# An antibody Fv against a YhbY family RNA-binding protein

The target, a YhbY family RNA-binding protein from Euryarchaeota: MQEEKRLPGKIRRRMRSMGIDISPAVNIGKRGIDAAMGEIDRQLKDLGLVKVKFLKSVVGERKELAREVAMRLDAELIEVRGRTFLLFRPREGWSKYLRKLRRGTGGGSNN

The starting Fv: VH: QVQLKESGPGLVAPSQSLSITCTVSGFSLNQNEISWIRQPPGKGLEWLGVIELPILIFYNSAFLSRLSISKDNSKSQVFLKMNSLQTDDTAIYYCVRNRGGDGYVWGAGTTVTVSS VL: DVLMTQTPLSLPVSLGDQASISCRSSQSLLYSNGENYLEWYLQKPGQSPQLLIYKASNRASGVPDRFSGSGSGTDFTLKINRVEAEDLGLYYCFQDADPSNTFGGGTKLEIK

A model of the two together, with the target as the first chain:
């Protein structure tokens, strides 16, 4: 399944850079992504940009699992790095956020 | 505990520049949006601008030529700079964390007086 | 920018009255997800503004149920059922639909 990308590359790169200083908010343990889904959703509602960590007990393809979490939560997968992945879901909703992106990149600042 | 504190110059002469620092605690600027709002004496609230995730900045169109917002994540600070001050820029200046719904937190504000 | 027009500018009441404040925007605040990005704030004397209503009709945490918001698109109303002394102050509507946000001009709720 192809990953749906709603964010421009410049915005994704900036979020990736910001993610370096973000600590994992949710761990995924041996009970898997289903057990963590509710807490990840709560963190996305609260923070918008959220880092999640797979504990060593998690077996399987981490990149595929991260894509599955993103798809189920209507979030964009920004980066997979080692045992962590970074998700973005705008708190105000995708429609409003994407309209802001179009306005900001067309007439706004790069700051 | 979430807090925002504005620190500004107090008194500024006309035509000079204003710099206000908003220092935050209890949350990360990498995961939160900060707005700037002011209130002139005896007048209504005036939205100045916002820095949003990841680093989108929007300004009140009346201030585009003389206002800039920036941040330093390592210091947990957001900055407001305004050039070419006039006496009608006298106001209380607020920084506000906007988290949608009931997550708003306002600083106490800092008074800036523009007078010769 | 989106112009926000608030009426009335001053609303004198007796305690216990119902109060109604109107906010009209020059552009629709409604998005395809069904949300109206309209907020109401109260600023009590000597205090920072406090959020009362978000997304047109949702009460913020700790706000009494005598406050209610309604409306959609360009026309919005804040109602206060049985005004109390602590409700006196300046009321503002605020739009967050356009990236350049805008406050209304304010309504002073005061004793007759």
């Amino acid at each position: 399944m192809q990953e749906e990308k709603r964010l421009p590359g410049k915005i994704r790169r900036r979020m990736r850079s910001m993610g370096i200083d973000i600590s994992p908010a949710v761990n995924i343990g041996k009970r898997g992504i289903d057990a963590a889904m509710g807490e990840i959703d709560r963190q996305l509602k609260d923070l918008g940009l959220v880092k999640v960590k797979f504990l060593k007990s998690v077996v399987g393809e981490r990149k595929e699992l991260a894509r599955e979490v993103a798809m189920r939560l209507d979030a964009e997968l920004i980066e997979v790095r080692g045992r962590t992945f970074l998700l973005f879901r705008p708190r105000e909703g995708w429609s409003k956020y994407l309209r802001k992106l179009r306005r900001g990149t067309g007439g706004g600042s790069n700051n | 505990q979430v807090q925002l504190k504005e620190s500004g110059p107090g008194l500024v002469a006309p035509s000079q520049s204003l710099s206000i620092t908003c220092t935050v605690s209890g949350f990360s600027l990498n995961q939160n949006e900060i707005s700037w709002i002011r209130q002139p004496p005896g007048k209504g609230l005036e939205w100045l601008g916002v820095i949003e995730l990841p680093i989108l900045i929007f300004y009140n169109s009346a201030f585009l030529s003389r206002l800039s917002i920036s941040k330093d994540n390592s210091k947990s600070q957001v900055f407001l700079k305004m050039n070419s001050l006039q006496t009608d820029d006298t106001a209380i200046y607020y920084c506000v964390r906007n988290r949608g719904g009931d997550g708003y937190v306002w600083g106490a504000g800092t008074t800036v007086t523009v007078s010769s | 920018d989106v112009l926000m027009t608030q009426t009335p500018l001053s609303l004198p009441v007796s305690l216990g009255d119902q109060a109604s404040i109107s906010c009209r925007s020059s552009q629709s605040l409604l998005y395809s997800n069904g949300e109206n990005y309209l907020e109401w704030y109260l600023q009590k004397p000597g205090q920072s503004p406090q959020l009362l209503i978000y997304k047109a009709s949702n009460r913020a945490s700790g706000v009494p149920d005598r406050f209610s918001g309604s409306g959609s698109g360009t026309d919005f109303t804040l109602k206060i059922n049985r005004v109390e002394a602590e409700d006196l102050g300046l009321y503002y509507c605020f739009q967050d639909a356009d990236p350049s946000n805008t406050f209304g001009g304010g309504t002073k709720l005061e004793i007759k």

The site combined a hydrophobic patch (I11, M15, M18, I22), charged residues including D46, R91 and E92, and a basic helix carrying K96, R99, K100 and R103. Binder residues are labelled heavy or light here, unlabelled residues belong to the target, and numbering is sequential along each chain. All structures and binding outcomes were computed, and none was measured.

## CDR-H2 and CDR-L1 against the helices

Trial 1 combined heavy P54R and F58Y. The proline had rested against I11, R14, M15 and M18, the phenylalanine against K100, R103 and G104. All told, the variant was predicted to bind far more weakly than the starting design. The tyrosine hydrogen-bonded to the K100 backbone, but the arginine kept only M18, and heavy N30 lost its contacts. A long cation probably suited the hydrophobic patch poorly.

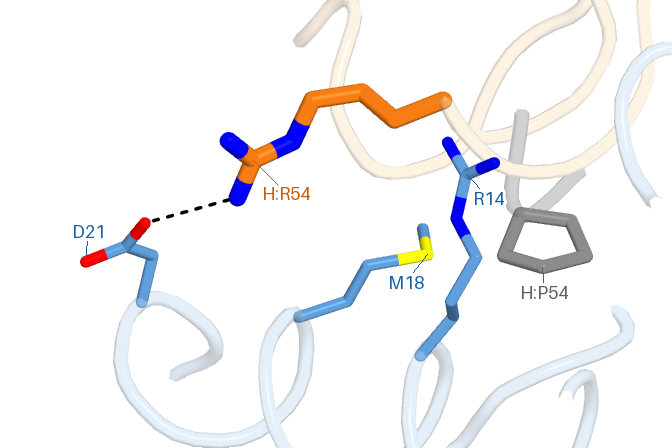
Heavy P54R near target R14, M18 and D21, with the old binder laid onto the new pose (old side chain gray, new orange, target residues blue). Only one of the repeated predictions is pictured each time, with dashes for its possible hydrogen bonds; only those that persist from model to model count as bonds in the text.

Trial 2 paired heavy I57V, at a position without steady contact, with light Y31I, whose ring had covered S95, K96 and R99. The result was likely a poorer binder than the current lead. The valine grazed the target's tail and the isoleucine missed S95, though neither change clearly explained the decline.

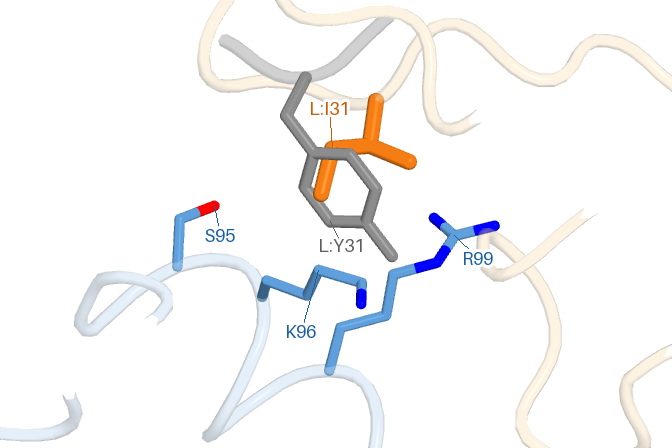
Light Y31I beside target S95, K96 and R99.

## The polar contacts around D46 and R91

Trial 3 introduced heavy N30D, E33R and N98Q with light Y31E. Heavy N30 had hydrogen-bonded to the M18 backbone, heavy E33 and N98 had engaged R91, and light Y31 had lain along the basic helix. Predicted binding worsened sharply. No reliable pose emerged, so repulsion between the new arginine and R91 remained only a conjecture.

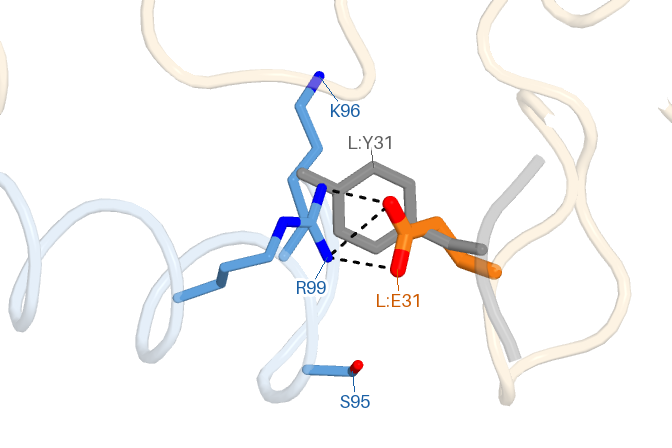
Light Y31E with target S95, K96 and R99.

Trial 4 made heavy N30W, E52S, F58K and R99Y. The old residues had, respectively, touched M18 and I22, paired with K100, leaned on the basic helix and paired with D46. This variant was expected to bind much more weakly. The tryptophan met M18 and D21, and the tyrosine hydrogen-bonded to D46, but both salt bridges were gone and the lysine only brushed T105. Lost charge pairing and aromatic packing plausibly contributed together.

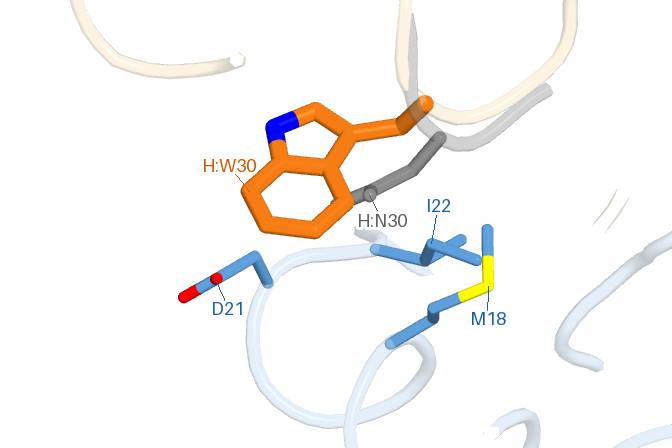
Heavy N30W near target M18, D21 and I22.

Trial 5 tested heavy R99Q and light Y31G, replacing the partner of D46 and the ring over S95, K96 and R99. This was likely a poorer binder than the current lead. The glutamine merely skimmed R91 and the glycine made no steady contact, so either loss could have been responsible.

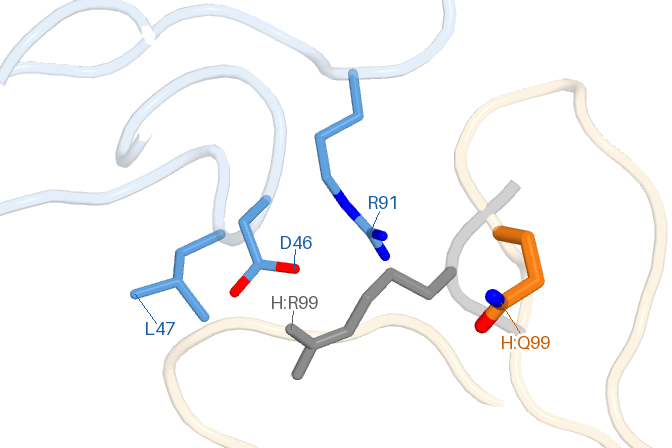
Heavy R99Q near target D46, L47 and R91.

## CDR-H2 and the hydrophobic patch

Trial 6 combined heavy E33D, L53F, P54V and Y104D. Heavy E33 had paired with R91 while lying near E92, heavy L53 had made a backbone hydrogen bond to Y97, heavy P54 had covered the patch, and heavy Y104 had no steady contact. Modelled binding improved, and this became the current lead.

The phenylalanine settled against M18 and L49, the valine retained I11, R14 and M15, and heavy I55 gained K10 and I11. Added nonpolar packing may have outweighed the loss of the R91 salt bridge and the heavy N30 contacts, although no mutation was isolated.

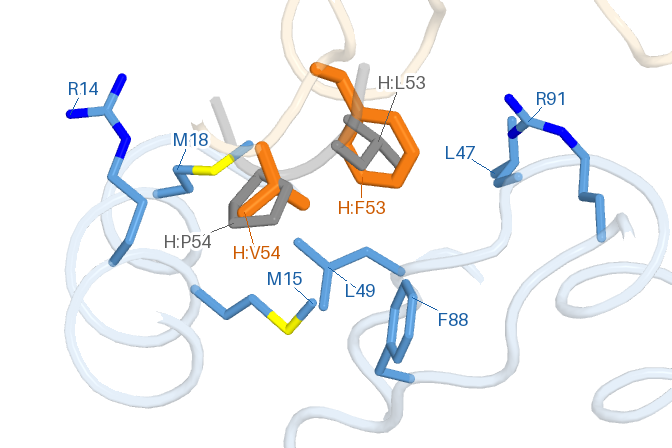
Heavy P54V and L53F among target R14, M15, M18, L49 and F88.

Trial 7 made heavy F58R and Y59L, where the phenylalanine had touched K100 and G104 and the tyrosine had made a backbone hydrogen bond to N110. Overall, the variant was predicted to bind more weakly than the current lead. The N110 bond disappeared, and the arginine placed positive charge beside K100, probably an unfavorable pairing.

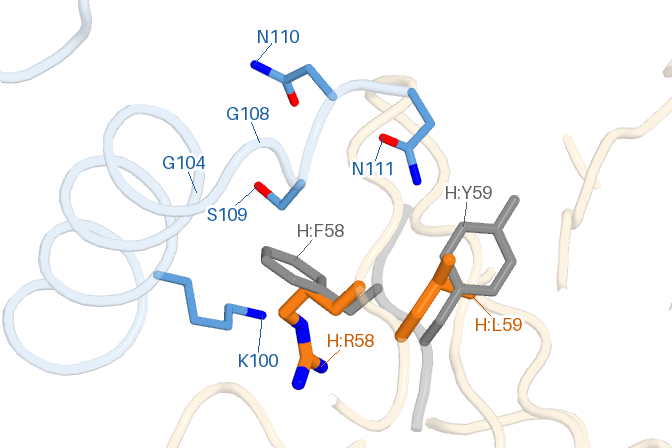
Heavy F58R and Y59L near target K100, G104 and N110.

## The light chain along the basic helix

Trial 8 paired light S32T and Y37E. The serine had grazed S95, while the tyrosine had packed against E92 and K96 and hydrogen-bonded to the E92 backbone. The outcome was likely a poorer binder. The threonine changed little, and the glutamate formed a salt bridge with K96 but abandoned E92. The new charge pair apparently could not replace the ring and its hydroxyl.

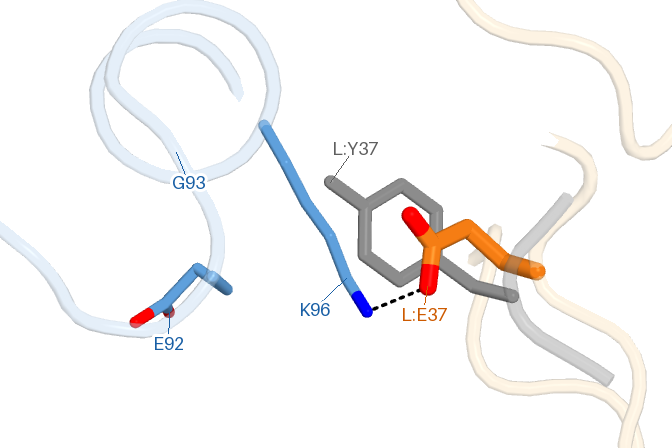
Light Y37E beside target E92, G93 and K96.

Trial 9 introduced light Y31Q and S32K. In the current lead, the tyrosine covered S95, K96 and R99 and hydrogen-bonded to R99, with the serine just reaching S95. Computed binding fell steeply. The glutamine kept the hydrogen bond without the packing, and the lysine brought positive charge toward an already basic helix; both may have hurt.

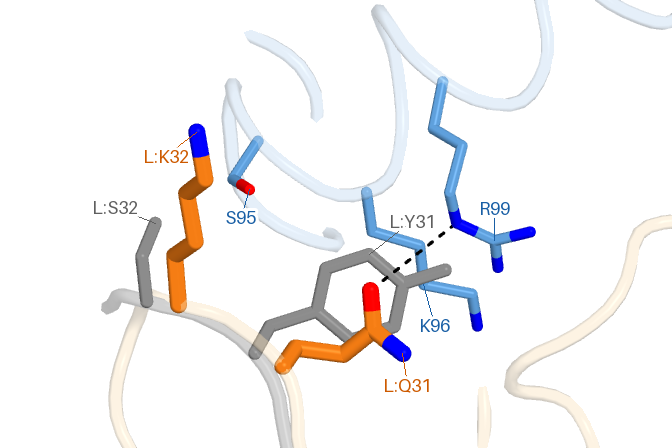
Light Y31Q and S32K beside target S95, K96 and R99.

Trial 10 combined heavy D33N with light Y31I, Y37D and D98N. Heavy D33 had grazed R91, the tyrosines had covered residues from E92 to R99, and light D98 had paired with R103. Taken together, these mutations were predicted to weaken binding greatly. The pose shifted, the isoleucine lost steady contact and the R103 salt bridge vanished. Pairing light D37 with K96 evidently did not compensate.

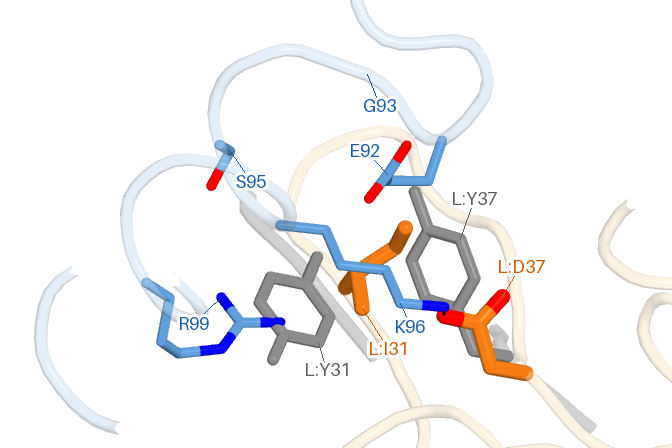
Light Y31I and Y37D near target E92, S95, K96 and R99.

Trial 11 made light Y37L and K55G, replacing the ring against E92 and K96 and a lysine that scarcely reached R91. This was likely a much poorer binder. The leucine retained K96 but lost E92, the glycine had no steady contact, and heavy V54 and I55 also shed contacts. Like the acids, leucine failed to reproduce the E92 backbone bond, a possible shared weakness.

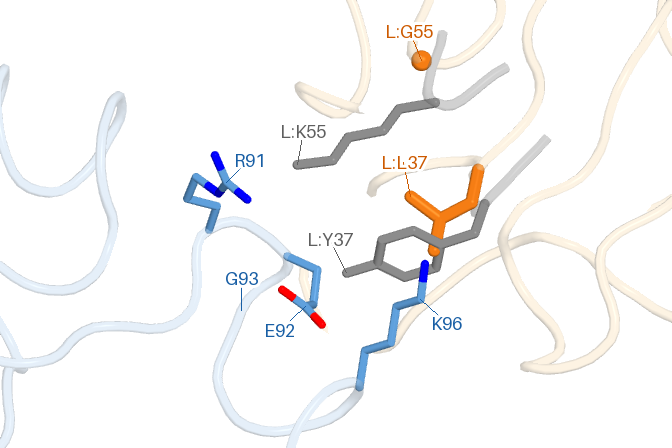
Light Y37L and K55G near target R91, E92 and K96.

Trial 12 paired heavy L56F, where leucine had touched L101 and G104, with light Y31I on the basic helix. Predicted binding held about level, and the current lead was retained. The phenylalanine additionally reached I11, while the isoleucine kept S95 and R99. Light Y37 lost its E92 hydrogen bond, so neither that bond nor the light Y31 ring appeared indispensable, perhaps because the added packing compensated.

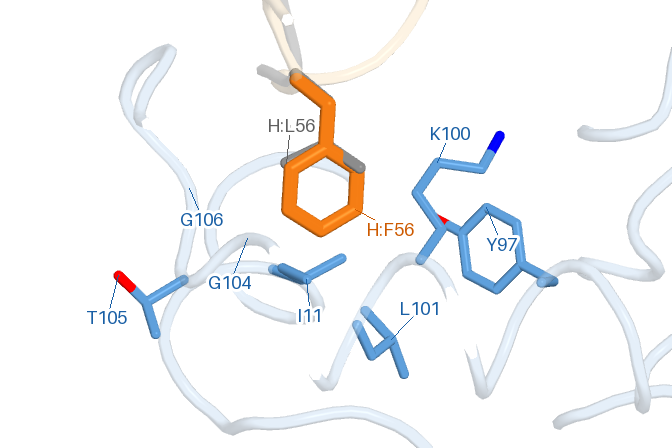
Heavy L56F among target I11, Y97, L101 and G104.

## CDR-H2 and its neighbouring loops

Trial 13 introduced heavy V54K, Y59D and R99H with light Y31F. The old residues had engaged the hydrophobic patch, N110, D46 with R91, and the basic helix, respectively. All told, the variant was expected to bind far more weakly.

The phenylalanine preserved the helix packing, but the histidine replaced the D46 salt bridge with hydrogen bonding, and the N110 bond was lost. The lysine left I11, R14 and M15 to pair with E92, close to K100. As in trial 1, a cation at heavy position 54 seemed ill suited to the patch.

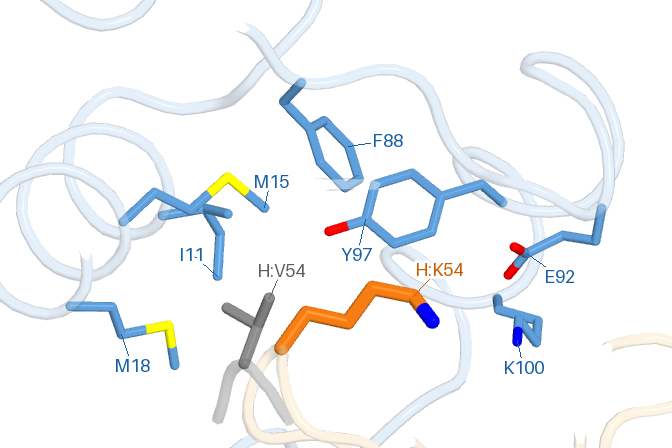
Heavy V54K among target I11, M15, F88, E92 and K100.

Trial 14 combined heavy E52D and light N33S. The glutamate had paired with K100 while lying near E92, and the asparagine had brushed E92, G93 and S95. This was likely a better binder, and it became the current lead. The serine made no steady contact, while the shorter acid kept K100 and no longer approached E92, possibly easing repulsion. Heavy F53 also exchanged M18 for M15 and F88, and heavy N30 regained M18.

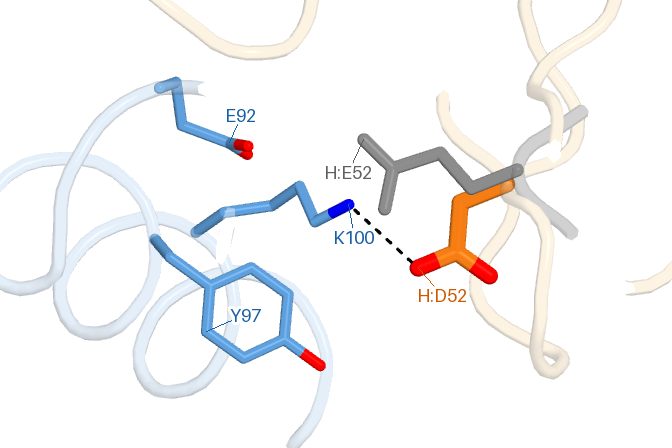
Heavy E52D near target E92, Y97 and K100.

Trial 15 made heavy I55E, F58Y, N98T and G103N. The isoleucine had touched K10, I11 and R14, the phenylalanine had touched K100, R103 and G104, and the other two lacked steady contacts. Modelled binding improved, and the mutations were kept.

The glutamate only grazed R14 and S109, and the CDR-H3 replacements made no steady contact. The tyrosine hydrogen-bonded to the K100 backbone, and heavy N30 and V54 gained hydrogen bonds to M18 and R14, perhaps offsetting the lost heavy D52 salt bridge. Heavy F58Y had also appeared in trial 1, so it did not ensure a gain by itself.

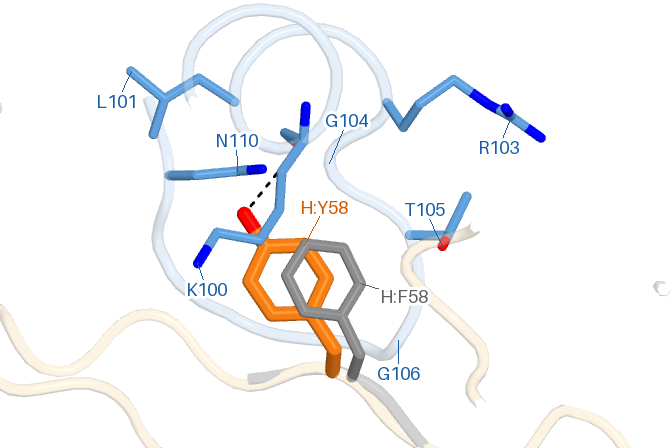
Heavy F58Y beside target K100, R103 and G104.

## What the target asked of a binder

The best design carried the mutations of trials 6, 14 and 15 and was predicted, with a confidently modelled interface, to bind far better than the start: VH: QVQLKESGPGLVAPSQSLSITCTVSGFSLNQNDISWIRQPPGKGLEWLGVIDFVELIYYNSAFLSRLSISKDNSKSQVFLKMNSLQTDDTAIYYCVRTRGGDNDVWGAGTTVTVSS VL: DVLMTQTPLSLPVSLGDQASISCRSSQSLLYSSGENYLEWYLQKPGQSPQLLIYKASNRASGVPDRFSGSGSGTDFTLKINRVEAEDLGLYYCFQDADPSNTFGGGTKLEIK

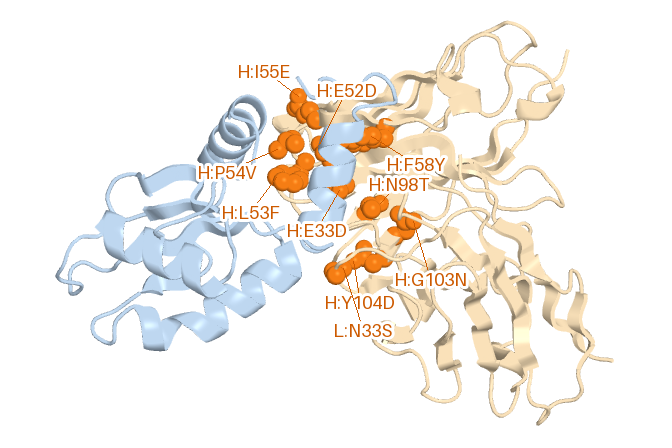
The whole final complex, with the target pale blue, the binder pale orange and side chains that differ from the start as orange spheres.

Because mutations always came in groups, preferences at single positions remained inferences. The predictions favored nonpolar CDR-H2 side chains on the hydrophobic surface: heavy F53 against M15, L49 and F88, compact heavy V54 against R14 and M15, and heavy L56 against I11. Heavy N30 and Q31 added hydrogen bonds to the target backbone alongside.

In and beside the basic helix, they favored rings at heavy 58, light 37 and, less strictly, light 31, with light D96 and D98 pairing with K96 and R103. Heavy R99 supplied the counter-charge for D46, and heavy D102 that for R91.

The predictions argued against cations at heavy 54 or 58, against giving up heavy R99, and against trading light Y37 for leucine or an acid, even when the acid formed a new salt bridge.